Designing a minibinder against a phage tail protein

The target is a phage tail protein from Sphingobacteriaceae, possibly a single domain of it.

Target sequence: MDAIYFNNTPAINYGVVFLEDTYKELRKPAKVKEGLTNNWPDQNGTERDVATRVLETRTLTVPIMVEGTSEADFNLKHQAFVDWIVTAGYFDLKVQRTNRIYRLIYSDVSDYKDYYDHCTFNLILFDDYPHLKTPYA

Starting binder sequence: NNYDDENYLSEKIFENRFLFERGGYDFKVNLDKKKMKAYRDGKHYVLPKEFYERAKNYLKDGKVDKEKIKELLKEVIKKIEQ

Predicted structure:
């Protein structure tokens, strides 16, 4: 069973289902922040400080569908999900398949398409805690 | 640009939902609800169950038999437009 929760609410309760490539997005490593470097003009390569290496925020692009069983049901689910996620602040995305809980915050939407009783769009999320390795179970 | 190509098929795969774009129509096959629908210009078309049953056979194991799906969707469009 490949469960995904927004906090303690199954994603499907908001009518939300995920594109299959979502797990690739969740797994991609964070970028290391720029540290001290020396690029001496008379030496090959770069000298780097390796004493501390810290991670940048990840920006995740998570394609979703929001669907209802009817236009009316879709309107209710769409409004409930959007109203919640835009104002939620940080939330936990609990992902069974990756065995991880991600602490994420909503930023933006891209590539929005509306059909009648469903829509698709990219949910743009920030992971300001890319160092956390909290297990799902 | 493949949108006007008669052989064009766009596909996106969500959890047990398969979305196709062909011939100016959008299609959704929902394996959980066992339904197939078509969409165009803010309208929807609930399709005979026989089309769902045929589509289901081309979507086994999360893989799409693209040539069979293209032929099926051409048939569906024909039925919608008659």
């Amino acid at each position: 069973m490949d469960a995904i929760y927004f906090n303690n609410t199954p994603a499907i309760n908001y009518g939300v289902v995920f594109l299959e490539d979502t797990y690739k997005e969740l797994r991609k490593p964070a970028k290391v922040k720029e540290g001290l470097t020396n690029n001496w003009p008379d030496q090959n390569g770069t000298e780097r400080d390796v004493a501390t290496r810290v991670l940048e925020t990840r920006t995740l692009t998570v394609p979703i569908m929001v669907e209802g069983t009817s236009e009316a049901d879709f309107n209710l689910k769409h409004q409930a999900f959007v109203d919640w996620i835009v104002t939620a602040g940080y939330f936990d995305l609990k992902v069974q398949r990756t065995n991880r809980i991600y602490r994420l915050i909503y930023s933006d939407v891209s590539d929005y398409k509306d059909y009648y009783d469903h829509c698709t769009f990219n949910l743009i999320l920030f992971d300001d805690y890319p160092h956390l390795k909290t297990p799902y179970a | 640009n493949n949108y006007d190509d008669e052989n064009y098929l766009s596909e996106k795969i969500f959890e047990n939902r398969f979305l196709f774009e062909r011939g100016g129509y959008d299609f959704k096959v929902n394996l959980d609800k066992k339904k197939m629908k078509a969409y165009r210009d803010g309208k929807h078309y609930v399709l005979p169950k026989e089309f769902y049953e045929r589509a289901k056979n081309y979507l086994k194991d999360g893989k799409v038999d693209k040539e069979k799906i293209k032929e099926l969707l051409k048939e569906v469009i024909k039925k919608i437009e008659q």

All structures and binding effects here are model predictions, not experimental findings.

Problem: The first variant is E6P/N16D/R17T. Binder loop residues E6 and N16 make no lasting target contact, while R17 lies against target V17, M65 and E67, forming a salt bridge with E67. How does it compare with the start?

Solution: It ranks far worse, with no reliable binding pose. Losing the salt bridge, adding an acid at 16 or constraining a loop with proline could each contribute.

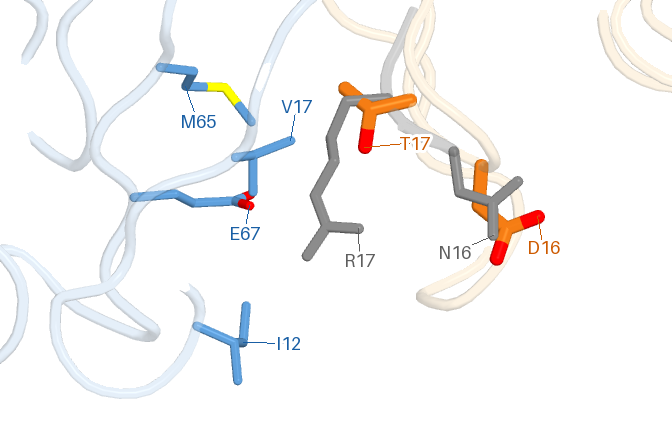
R17T and N16D are shown near target V17, M65 and E67, with old side chains gray, new ones orange and target residues blue. Only one of the repeated predictions is pictured each time, with dashes for its possible hydrogen bonds; some don't hold up in repeat predictions, and the text doesn't count them.

Problem: Binder F14 nestles among target V17, F18, L19, I64, M65 and T120, and E15 hydrogen-bonds backbone to backbone with target F18. Binder K33 grazes target T69, and G42 grazes target Y115 and Y116. What does F14L/E15I/K33L/G42F do?

Solution: Predicted affinity falls sharply, and no dependable complex emerges. Leucine may underfill the hydrophobic site around F14, though the other mutations could also be responsible.

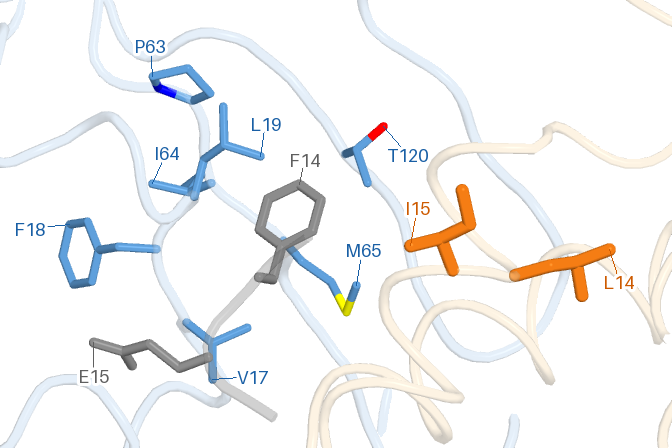
F14L and E15I are overlaid on the earlier pose, near target V17, F18, I64 and M65.

Problem: E15G/R17T alters the binder residues that hydrogen-bond to target F18 and pair with target E67. Where does it rank?

Solution: It ranks better and becomes the best design so far. G15 only brushes target V17 and F18, and T17 rests on target M65 without a salt bridge. Binder K12, L19 and K28 gain packing against target L19, H118 and E67, respectively. Smaller residues may let the sheet settle closer, and R17T alone evidently need not spoil the pose.

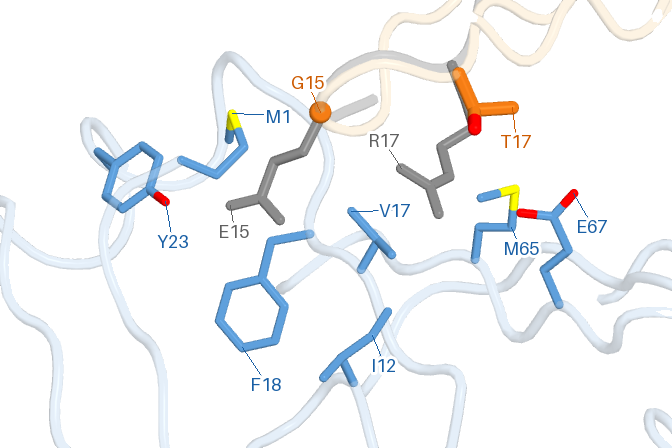
R17T and E15G appear beside target V17, F18, M65 and E67.

Problem: Binder I13 contacts target E20 and shares a backbone hydrogen bond with it. Binder D26 touches target Y115, H44 touches target Y116, and L31 has no steady partner. How does I13D/D26Y/L31I/H44Y fare?

Solution: It comes out far behind in the prediction, without a credible pose. One possible cause is aspartate at 13, which suits strands poorly and could repel target E20.

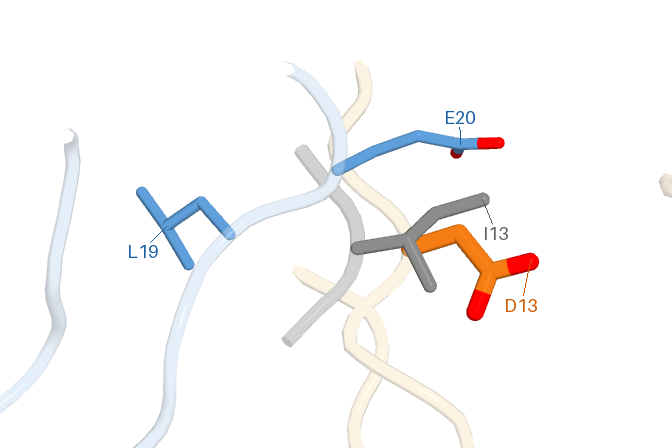
I13D is shown with target L19 and E20.

Problem: Binder K12 leans on target L19 near the like-charged target K113, and F14 occupies the hydrophobic site. What follows from K12T/F14V?

Solution: The pair is predicted to be very harmful, leaving the binder's placement uncertain. Any relief of charge repulsion is probably outweighed by lost packing, since valine is much smaller than phenylalanine.

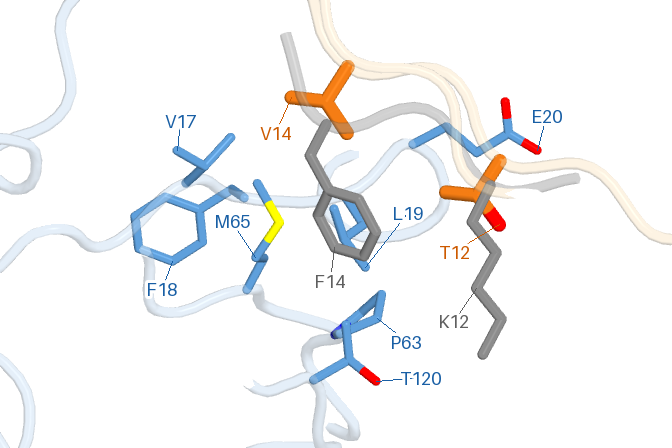
F14V and K12T are drawn near target V17, F18, L19 and M65.

Problem: K33R/G62N changes two binder loop residues: K33, which skims target T69, and G62, which has no regular contact. What happens?

Solution: Predicted affinity rises, and both mutations are kept. R33 lies more fully against target T69, binder D26 gains a hydrogen bond to target Y115, and N62 stays out of contact. Arginine's broader tip may help, although its effect is not isolated.

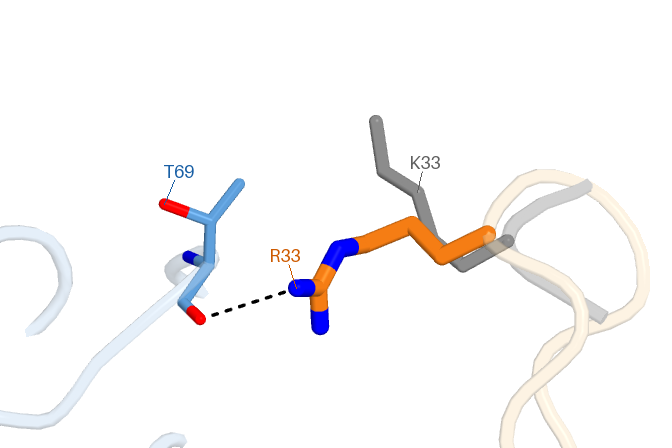
K33R is shown beside target T69.

Problem: Binder K28 now lies against target E67 and H118 and forms salt bridges with target E67 and D117. F14 still fills its hydrophobic site. How does F14L/K28M compare?

Solution: It ranks far worse, and no trustworthy pose is found. Methionine resembles lysine in length but cannot pair with acids, while leucine lacks the ring, so either loss could matter.

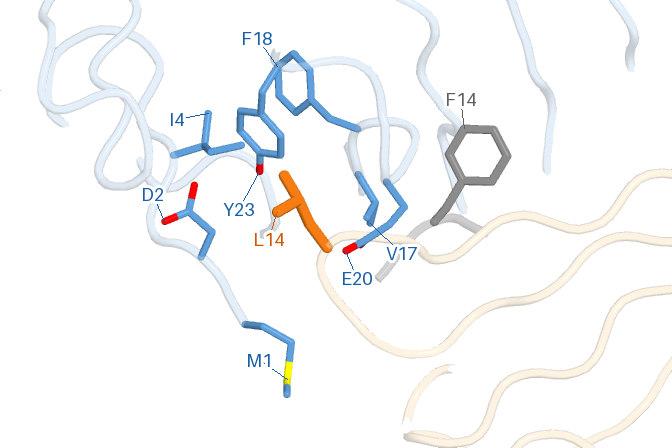
F14L is overlaid on the earlier pose, with target V17, F18 and E20 drawn.

Problem: Binder N16 brushes target M1, D26 touches and hydrogen-bonds to target Y115, and K37 forms a salt bridge with target D117. What is the effect of N16D/D26Y/K37R?

Solution: Predicted affinity drops steeply, with no convincing docked arrangement. Arginine preserves the charge at 37, so suspicion falls more on N16D and D26Y, each already seen in a poorly ranked variant.

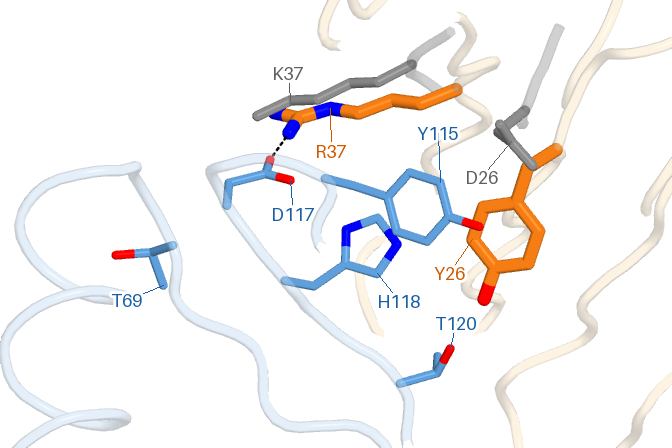
D26Y and K37R appear near target Y115, D117 and H118.

Problem: Binder L19 rests on target M65 and H118. Y39 lies along target residues Y115 to H118 and hydrogen-bonds to D117, while binder D26 and K37 engage target Y115 and D117. What about L19F/D26E/K37Y/Y39K?

Solution: The set is predicted to be strongly harmful, and the pose becomes unreliable. Trading the places of lysine and tyrosine probably disrupts their fit to this target loop, and the larger residues at 19 and 26 may crowd it.

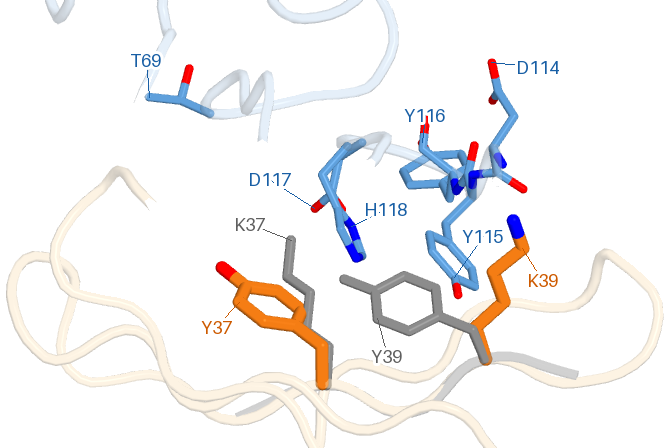
K37Y and Y39K are overlaid on the earlier pose, beside target Y115, Y116, D117 and H118.

Problem: I13Q/K28Y replaces the binder residue bonded to the backbone of target E20 and the lysine paired with target E67 and D117. Which way does the prediction move?

Solution: The variant falls far behind, with no well-defined binding mode. Tyrosine plausibly puts uncharged bulk where the target's acids favor a positive charge.

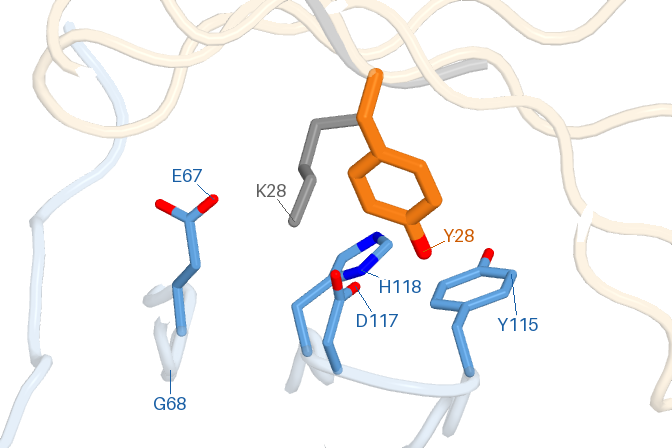
K28Y is overlaid on the earlier pose, near target E67, D117 and H118.

Problem: Binder strand residues E11, K35 and M36 have no consistent contact with the target. How does E11Y/K35E/M36F rank?

Solution: It ranks better and is carried forward. The new residues make no steady contact either, but binder K12 is no longer close to the like charge of target K113. That relief or a firmer sheet might help, though the contacts leave the cause open.

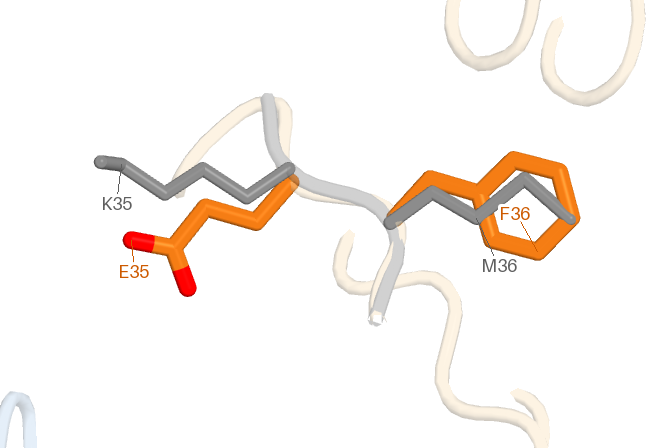
K35E and M36F are shown with no target residue near enough to draw.

Problem: Binder F14 sits in its hydrophobic site, D26 hydrogen-bonds to target Y115, and N30 hydrogen-bonds to target E67. What does F14Y/D26W/N30D bring?

Solution: Predicted affinity falls a long way, and the binder cannot be placed with confidence. Tyrosine may bury a hydroxyl among nonpolar groups, tryptophan may crowd target Y115, and aspartate could repel target E67.

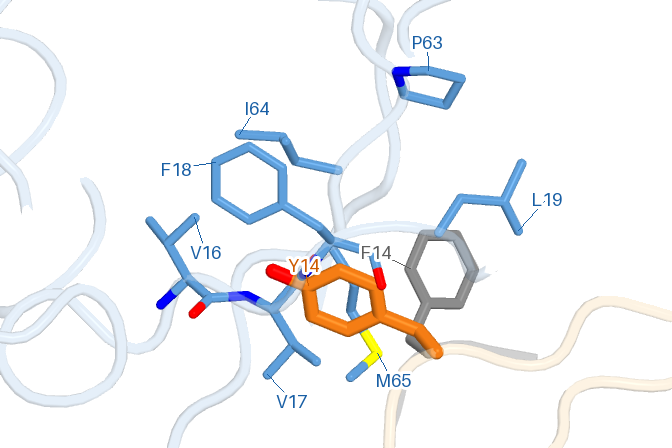
F14Y is overlaid on the earlier pose, among target V17, F18, L19, I64 and M65.

Problem: Binder E21 forms a salt bridge with target K113, and R33 lies against target T69. How does E21V/R33N do?

Solution: It ranks far worse, although a pose is still predicted. V21 loses touch with the target, N33 only grazes T69, and binder L19 no longer rests on target H118. The long, charged side chains seem to supply contacts that shorter, neutral ones cannot.

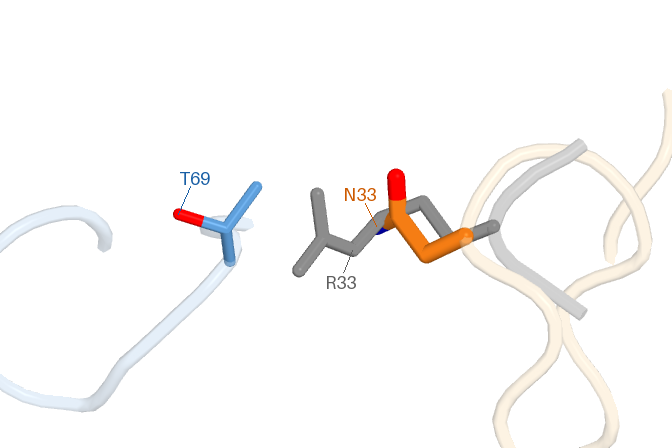
R33N is drawn next to target T69.

Problem: Binder D4 and L31 lie in loops, R22 in a strand and K79 in a helix, none steadily touching the target. What comes of D4Y/R22I/L31K/K79E?

Solution: The set is predicted to be helpful and gives the new best design so far. These positions remain out of contact, so the interface does not explain the gain. An effect on the binder's own fold is possible.

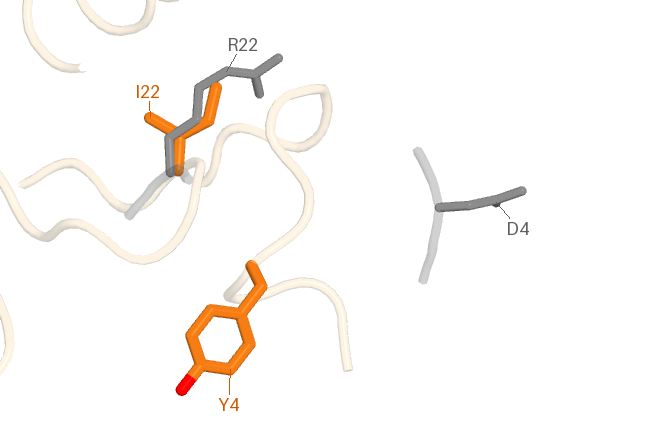
D4Y and R22I are shown with the old binder overlaid on the new pose and no target residue within drawing range.

Problem: Binder I13 still bonds to the backbone of target E20, and K28 still pairs with target E67 and D117 while touching H118. Where does I13Q/K28L land?

Solution: It comes out behind in the prediction. Q13 preserves the contacts with target E20, as a backbone bond need not depend on the side chain. L28 touches only target H118, making the lost salt bridges the likelier cause.

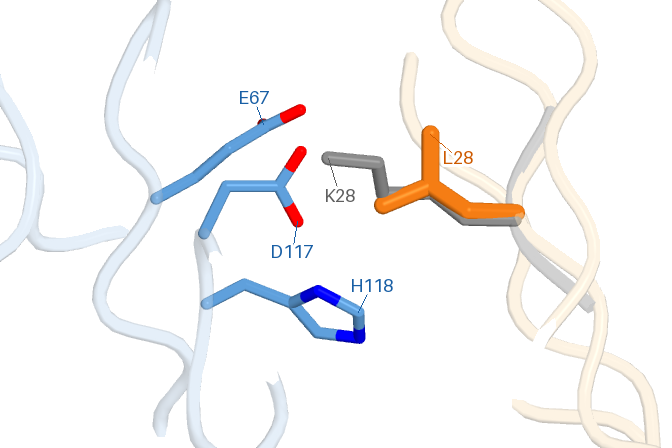
K28L appears with target E67, D117 and H118.

Problem: Binder N16 now has no steady partner, and N30 hydrogen-bonds to target E67. What is predicted for N16M/N30Y?

Solution: It ranks far worse and yields no dependable pose. Tyrosine may be too large to reproduce the bond to target E67, or the binder's loop may need asparagine at 16 for its shape.

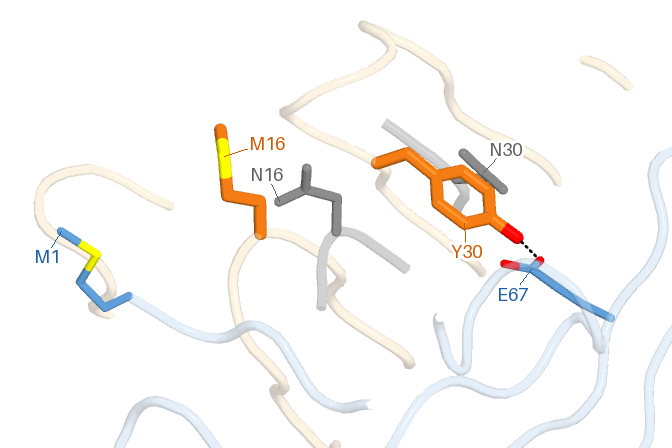
N30Y and N16M are shown near target M1 and E67.

Problem: F14H/K28T/R33N alters the binder residues facing the target's hydrophobic site, its acids E67 and D117, and its T69. How does the variant compare?

Solution: It is predicted to be very harmful, with the docking left unresolved. Histidine is more polar than phenylalanine, threonine is uncharged and asparagine is short, so all three contact regions may suffer.

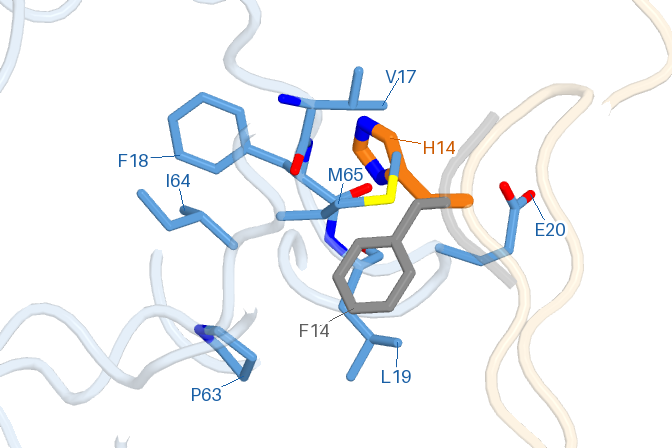
F14H is overlaid on the earlier pose, near target V17, F18, L19, I64 and M65.

Problem: Binder I13 engages target E20, D26 bonds to target Y115, and N16 has no lasting contact. Y39 lies against target Y115, Y116 and H118 and hydrogen-bonds to D117. What does I13L/N16Y/D26E/Y39W do?

Solution: Predicted affinity falls heavily, and no reliable complex results. Tryptophan lacks tyrosine's hydroxyl and glutamate reaches farther than aspartate, so even similar residues may upset the fit, though no single mutation can be blamed.

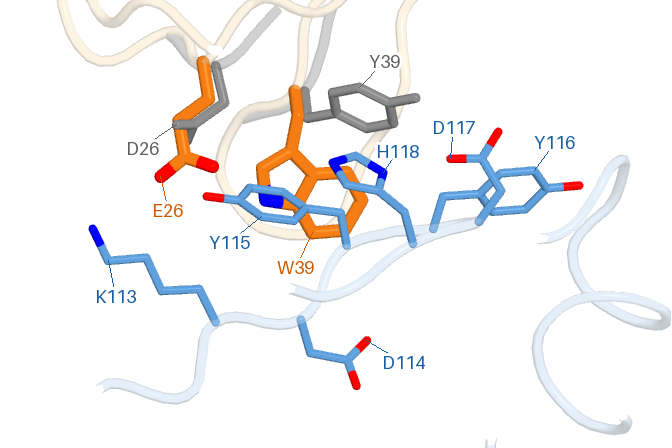
Y39W and D26E are overlaid on the earlier pose, beside target Y115, Y116, D117 and H118.

The best design overall combines E15G/R17T, K33R/G62N, E11Y/K35E/M36F and D4Y/R22I/L31K/K79E. It ranks far better than the start, with a confidently predicted interface.

Final sequence: NNYYDENYLSYKIFGNTFLFEIGGYDFKVNKDRKEFKAYRDGKHYVLPKEFYERAKNYLKDNKVDKEKIKELLKEVIKEIEQ

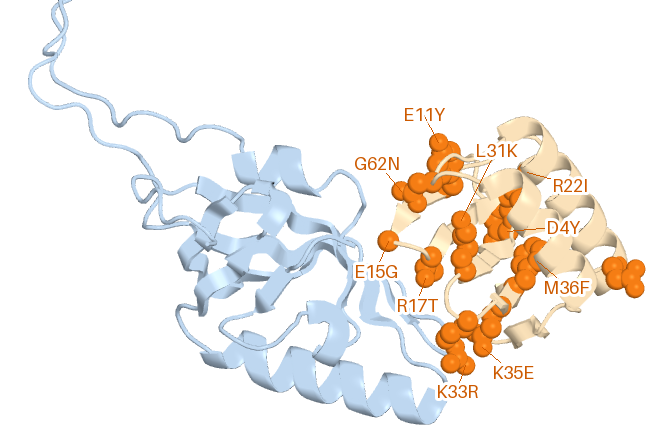
The final complex shows the target in pale blue, the binder in pale orange and the side chains that differ from the start as orange spheres.

The predictions favor a binder sheet with phenylalanine at 14, set among target V17, F18, L19, I64, M65 and T120. Beside it, binder residue 13 supplies a backbone bond to target E20, K12 rests on target L19, and binder L19 covers target M65 and H118. Glycine at 15 is favored together with threonine at 17, which finally touches target M65 and hydrogen-bonds to E67.

Around this core, the predictions favor complementary charges: binder K28 for target E67 and D117, K37 for target D117, and E21 for target K113. Binder N30 and D26 offer short hydrogen-bonding side chains to target E67 and Y115. Binder Y39 and H44 lay rings against the target loop around Y116, and R33 reaches target T69.

Variants that replace F14 or N16, remove the charge at 28, enlarge residue 26 or shorten R33 all rank worse, so these changes are best avoided, with the caution that each was tested only alongside other mutations. Positions away from the interface remain worth varying, since changes there can also raise predicted affinity.